Substitutions in a minibinder against urease accessory protein UreE

The target was the bacterial urease accessory protein UreE.

Target sequence: MVIFDHRLETVPDATTWDLPLTAEERGRTRYRFDKPGFPSLFIQLPRGSFLRPGDCLGSPTGETITILAADEPLLHLTSGDRLILLKAAYHLGNRHVPLEVNLDYLRLAPDPVLADMLRGLGVRVAEITAPFFPERGAFHSH

Starting binder sequence: SLSERLFARVLRLAARLRELTRQMKAVGFGEDPALEAEYGRVHAEYEIVAEAFVRAKQEEDARERQ

Folding the sequences together gives this model.
């Protein structure tokens, strides 16, 4: 068991391990991770903490870890008409859906009901596996 | 709380493991069998206490969500 209880102030050139986490997992304040080829890992950070890809953590036993964004199932949203994407982002935001926002696409976690709604709005919906970077405001609700 | 007391023990054992590592490095790794054996004993205790801490912390967090 290795416990990561603090952030590193200086980013090292290399850490003991890289830890890929989904967007949801990066929002957990305490998380046990049992991965093949690793000892059991536990993240112990203050309540309300979140992890960003590239964040480095330290342990009382001297090990270090780099947080990465894991590949995860996503809906990838595109349109030839950017106004359609803007309207989609508005409706998803009203539903408090964690949403990755880019000029040419949107991404969200798989949801069959939302996928049908988005297709009804004229959005091209594709299922992909990729890292997920939702807008941070969706994770900071009190 | 139980997890706070267990974590205090984790920190003390970790500090001891780091000190033993410094001592083993200073004499040369593998050059002092008594030092290596002490490290093994402290590491075994660390693993037991660290597992107990994680279990206690997860149980406390689950109760707070209910």

All structures and binding effects described here came from computation, and none was measured.

The first variant carried Tyr46His. In the starting design, which served as the initial reference, Tyr46 on helix 2 hydrogen-bonded to the backbone of target Met1 and lay against target Thr61. The substitution was predicted to disfavor binding and was dropped. Histidine kept the Thr61 contact but lost the hydrogen bond, probably because it was too short.

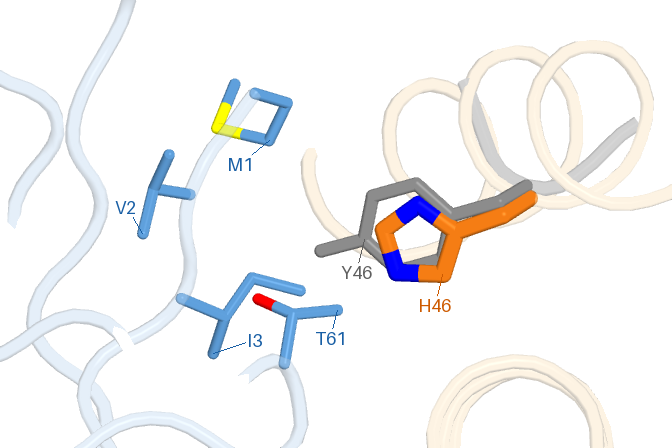
Tyr46His, with the old side chain in gray, the new one in orange and target Met1, Val2, Ile3 and Thr61 in blue. These views use one predicted model apiece and draw its polar contacts as dashes; a bond that most other predictions lack is treated as absent in the text.

Ala14Leu+Gln58Ser changed a helix 1 alanine resting on target Pro60 and Thr61, and a helix 2 glutamine touching target Phe42. Predicted binding was far looser than for the reference, and the pair was discarded. The binder could not be placed reliably. Leucine may have crowded the target loop, although the two effects were not separated.

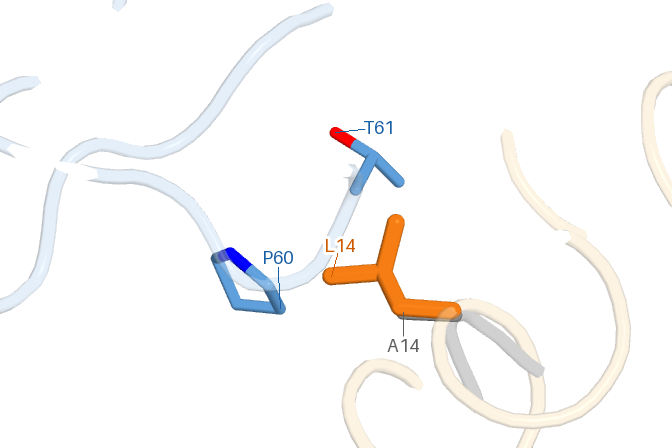
Ala14Leu, overlaid on the reference pose beside target Pro60 and Thr61.

Lys57Tyr replaced a helix 2 lysine that touched target Phe42 and the like-charged target Arg30. The variant was expected to associate about as readily as the reference, so lysine stayed. Tyrosine hydrogen-bonded to Arg30 and contacted target Arg30, Phe42 and Gln44, which left the lack of a gain unexplained.

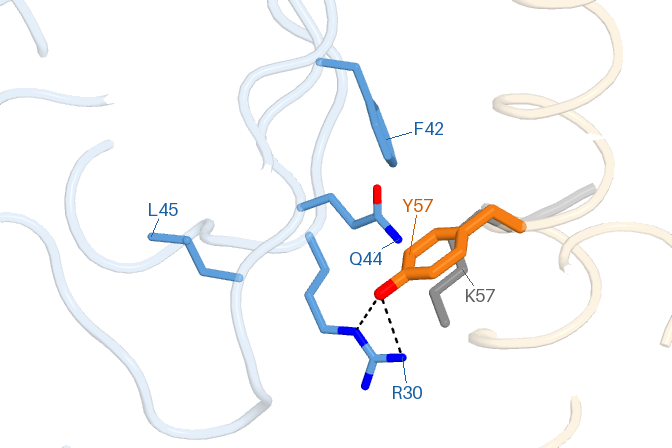
Lys57Tyr with target Arg30, Phe42, Gln44 and Leu45.

Ala14Met lengthened the side chain facing target Pro60 and Thr61. When the binder took on this substitution, its modelled engagement was severely impaired, and alanine was retained. No dependable binding arrangement emerged. Together with the leucine variant, this suggested that helix 1 sat too close to the loop to admit a large residue.

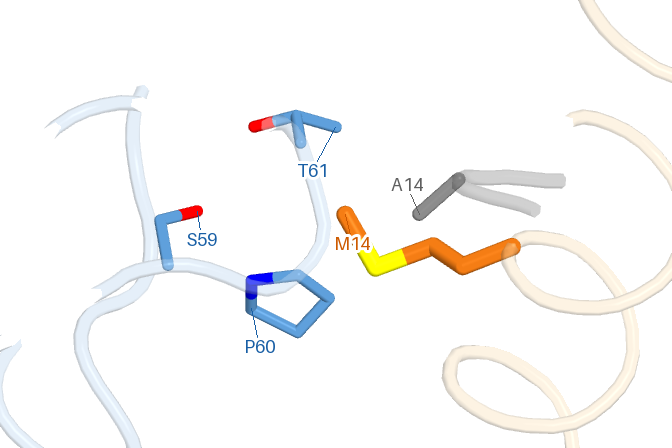
Ala14Met near target Ser59, Pro60 and Thr61.

Ala50Glu+Gln58Leu altered helix 2 residues that touched target Met1 and Phe42, respectively. Applied to the reference, the pair was predicted to disfavor binding strongly and was rejected. The complex was too uncertain to assign contacts. Forcing a larger, charged group against methionine was a plausible cause, but neither substitution was tested alone.

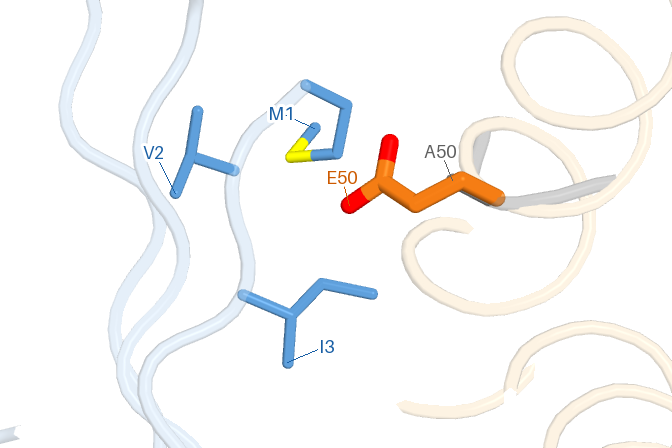
Ala50Glu, superimposed on the reference pose with target Met1, Val2 and Ile3.

Tyr46Phe+Val54Ile removed the hydroxyl that bonded to the target Met1 backbone and enlarged a helix 2 valine lying against target Met1 and Phe42. Computed binding was much looser, leaving the reference unchanged. No trustworthy placement was found, and the missing hydrogen bond, the added bulk or both could have been responsible.

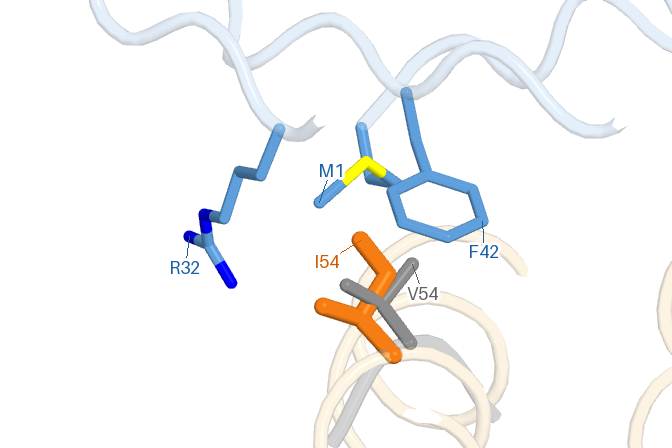
Val54Ile, overlaid on the reference pose near target Met1, Arg32 and Phe42.

Leu11His replaced a helix 1 leucine in contact with target Pro60. The variant was predicted to associate about as readily as the reference and was not adopted. Histidine still touched Pro60 and added a hydrogen bond to target Asp5, perhaps only repaying the cost of taking a polar ring out of water.

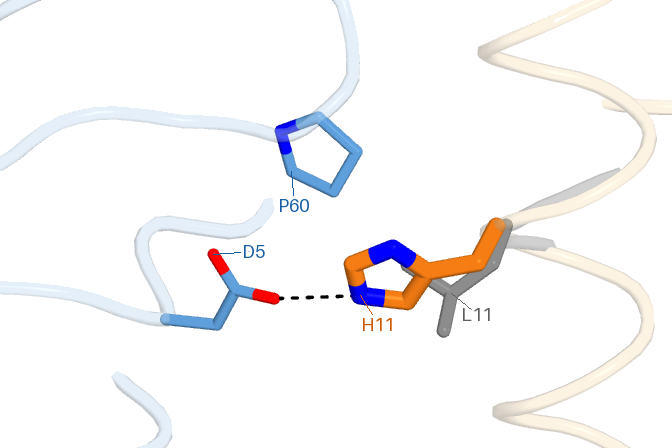
Leu11His with target Asp5 and Pro60.

Phe53His changed a helix 2 ring that lay across the target strand residues Ile3, Phe42 and Gln44. With histidine here, predicted engagement was enhanced, and the variant became the reference. His53 gave up that packing for a hydrogen bond to Gln44, while binder Val54 gained contact with Ile3. The smaller polar ring probably suited the glutamine amide and let the neighboring valine settle in.

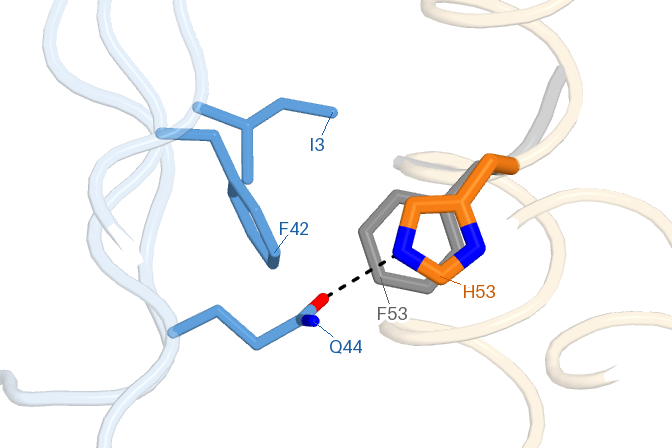
Phe53His with target Ile3, Phe42 and Gln44.

Thr21Glu introduced a charge at a helix 1 position that had no persistent contact with the target. Applied to the new reference, it was computed to disfavor binding strongly and was set aside. The binder had no well-defined placement, and the contacts offered no explanation.

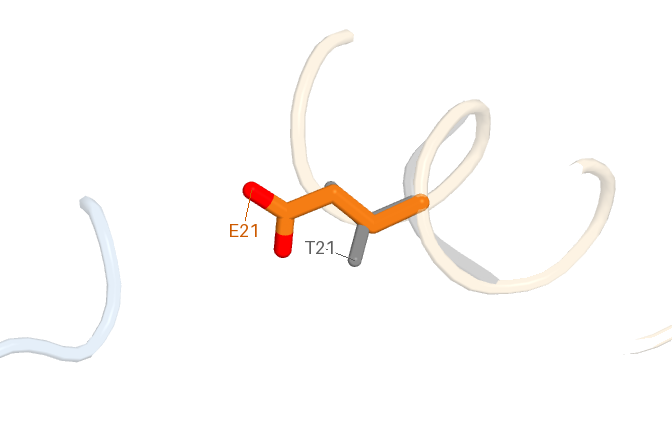
Thr21Glu, overlaid on the reference pose, with no target residue near enough to draw.

Glu51Leu replaced the helix 2 glutamate that formed a salt bridge with target Arg32. Binding was expected to be far looser than for the reference, so glutamate remained. No reliable complex was obtained. Leucine could not pair with the arginine, and that charge pair had probably helped to position the helix.

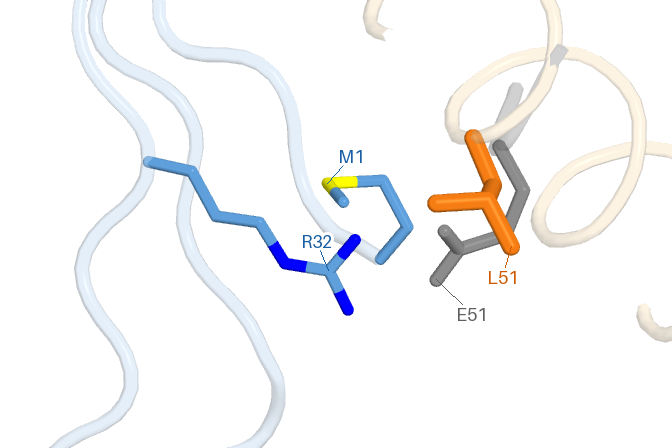
Glu51Leu, superimposed on the reference pose beside target Met1 and Arg32.

Phe7Tyr added a hydroxyl to the helix 1 ring resting on target Ile3 and Asp5. The variant was predicted to associate more readily than the reference and replaced it. Tyrosine kept both contacts and hydrogen-bonded to Asp5, so the gain likely came from adding a polar partner without sacrificing packing.

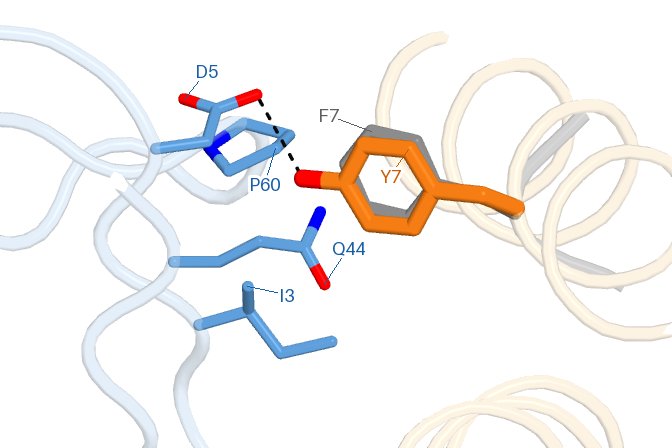
Phe7Tyr with target Ile3, Asp5, Gln44 and Pro60.

Lys57Phe replaced the lysine that now touched target Phe42 and still sat near the positive charge of target Arg30. Once the binder took on phenylalanine, modelled engagement was enhanced, and the substitution was kept. The ring lay against target Arg30, Phe42 and Gln44, and binder Asp61 regained packing against Arg30. Broader contact and relief of repulsion may have helped, but tyrosine had offered both without benefit. Its hydroxyl, or the earlier background containing binder Phe53, might have made the difference.

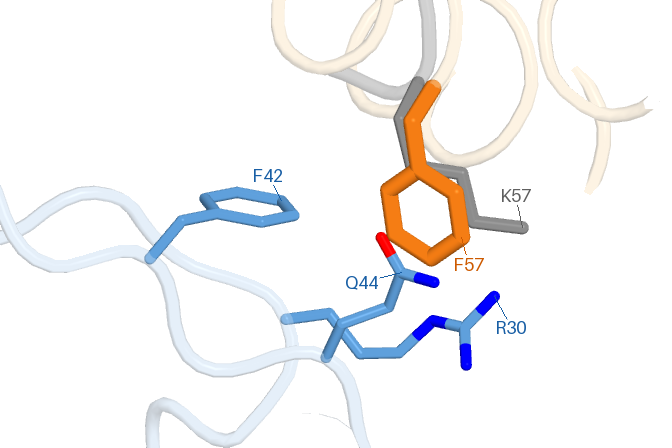
Lys57Phe with target Arg30, Phe42 and Gln44.

Thr21Glu+Gln58Val revisited the noncontacting threonine and changed the glutamine beside target Phe42. Applied to the reference, the pair was predicted to favor binding, and both were carried forward. Glu21 made no lasting target contact, while Val58 touched Phe42, plausibly as a better nonpolar partner for that ring. Neither could be credited alone, and the contacts did not explain why Thr21Glu had fared so poorly by itself on an earlier reference.

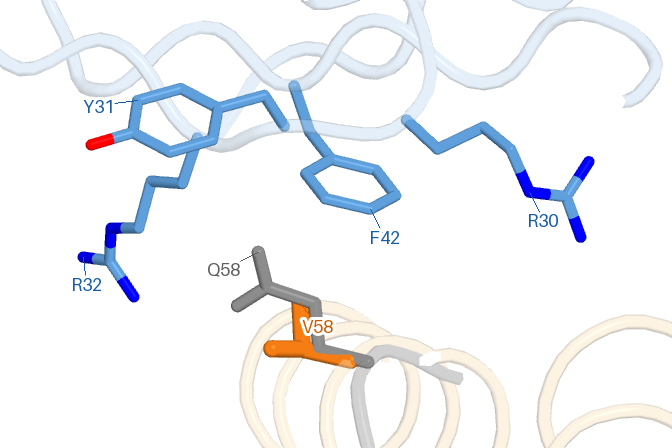
Gln58Val with target Arg30, Tyr31, Arg32 and Phe42.

Arg18Lys changed a helix 1 arginine that hydrogen-bonded to the backbone of target Pro60 and touched target Thr61. Predicted binding was essentially indistinguishable from that of the reference, which was retained. Lysine kept only the Thr61 contact, suggesting that the hydrogen bond contributed little.

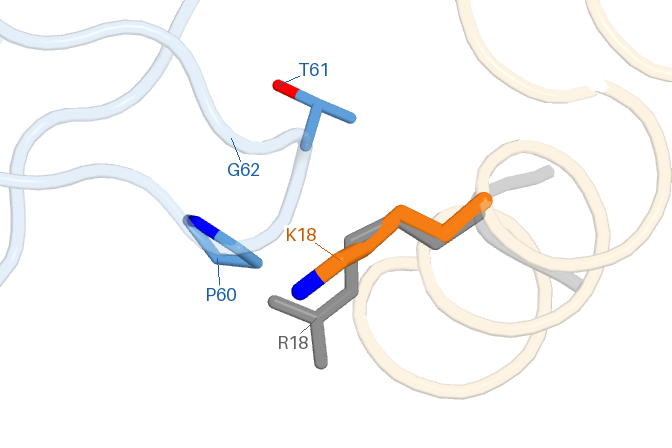
Arg18Lys near target Pro60, Thr61 and Gly62.

Tyr46Ser+Asp61Asn shortened the tyrosine contacting target Met1 and Thr61, and neutralized a helix 2 aspartate that formed salt bridges with target Arg30 and Arg47. With both substitutions, computed engagement was greatly impaired, and they were discarded. Ser46 lost steady contact with the target, and Asn61 made only hydrogen bonds to the arginines. Both losses probably mattered, though their shares were unresolved.

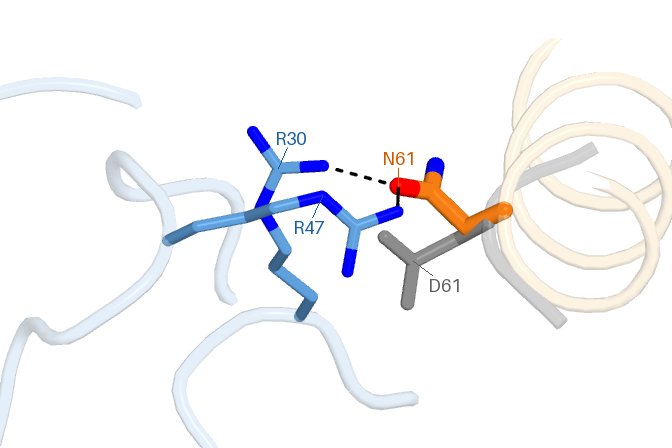
Asp61Asn with target Arg30 and Arg47.

Phe57Gln replaced the ring lying against target Arg30, Phe42 and Gln44. Applied to the reference, it was predicted to disfavor binding and was not kept. Glutamine touched only Phe42. Since it too was uncharged, the result suggested that phenylalanine contributed through packing, beyond simply removing the lysine charge.

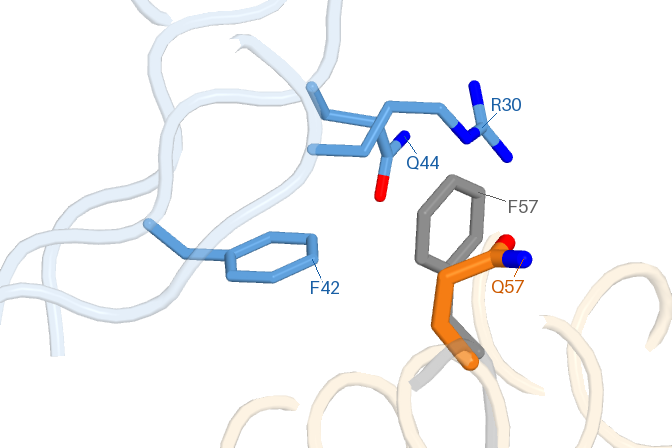
Phe57Gln with target Arg30, Phe42 and Gln44.

The best design overall carried Phe7Tyr+Thr21Glu+Phe53His+Lys57Phe+Gln58Val. It was predicted to bind far better than the starting design, and its interface was modelled with confidence.

Final binder sequence: SLSERLYARVLRLAARLRELERQMKAVGFGEDPALEAEYGRVHAEYEIVAEAHVRAFVEEDARERQ

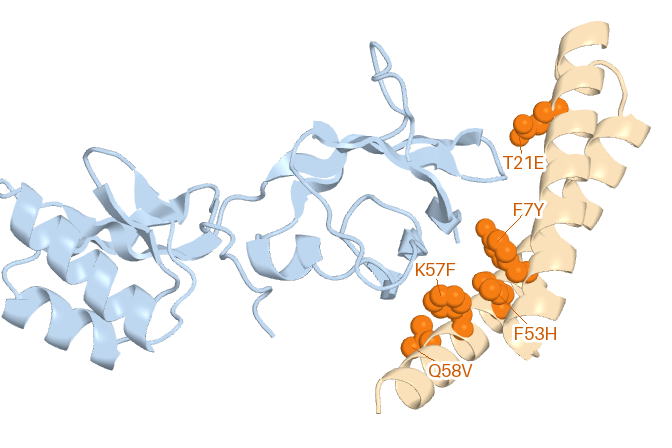
The final complex, with the target in pale blue, the binder in pale orange and side chains that differ from the start as orange spheres.

Taken together, the predictions favored close packing supported by matched polar groups. On binder helix 1, they favored tyrosine at position 7 for target Ile3 and Asp5, and a small residue at 14 against target Pro60 and Thr61. Positions 11 and 18 tolerated histidine and lysine, respectively. On helix 2, they favored tyrosine at 46 to reach the target Met1 backbone, histidine at 53 for target Gln44, and phenylalanine at 57 across target Arg30, Phe42 and Gln44.

The favored design also covered target Met1, Ile3 and Phe42 with compact nonpolar residues at binder positions 50, 54 and 58, although these were varied only in pairs. Acidic residues at binder positions 51, 61 and 64 met target Arg32, Arg30 and Arg47, with only 51 tested alone and 64 never changed. The predictions argued against bulk at 14, loss of the tyrosine at 46 or the charge at 51, and glutamine at 57. Less directly, they also argued against a charge at 50 and a neutral residue at 61.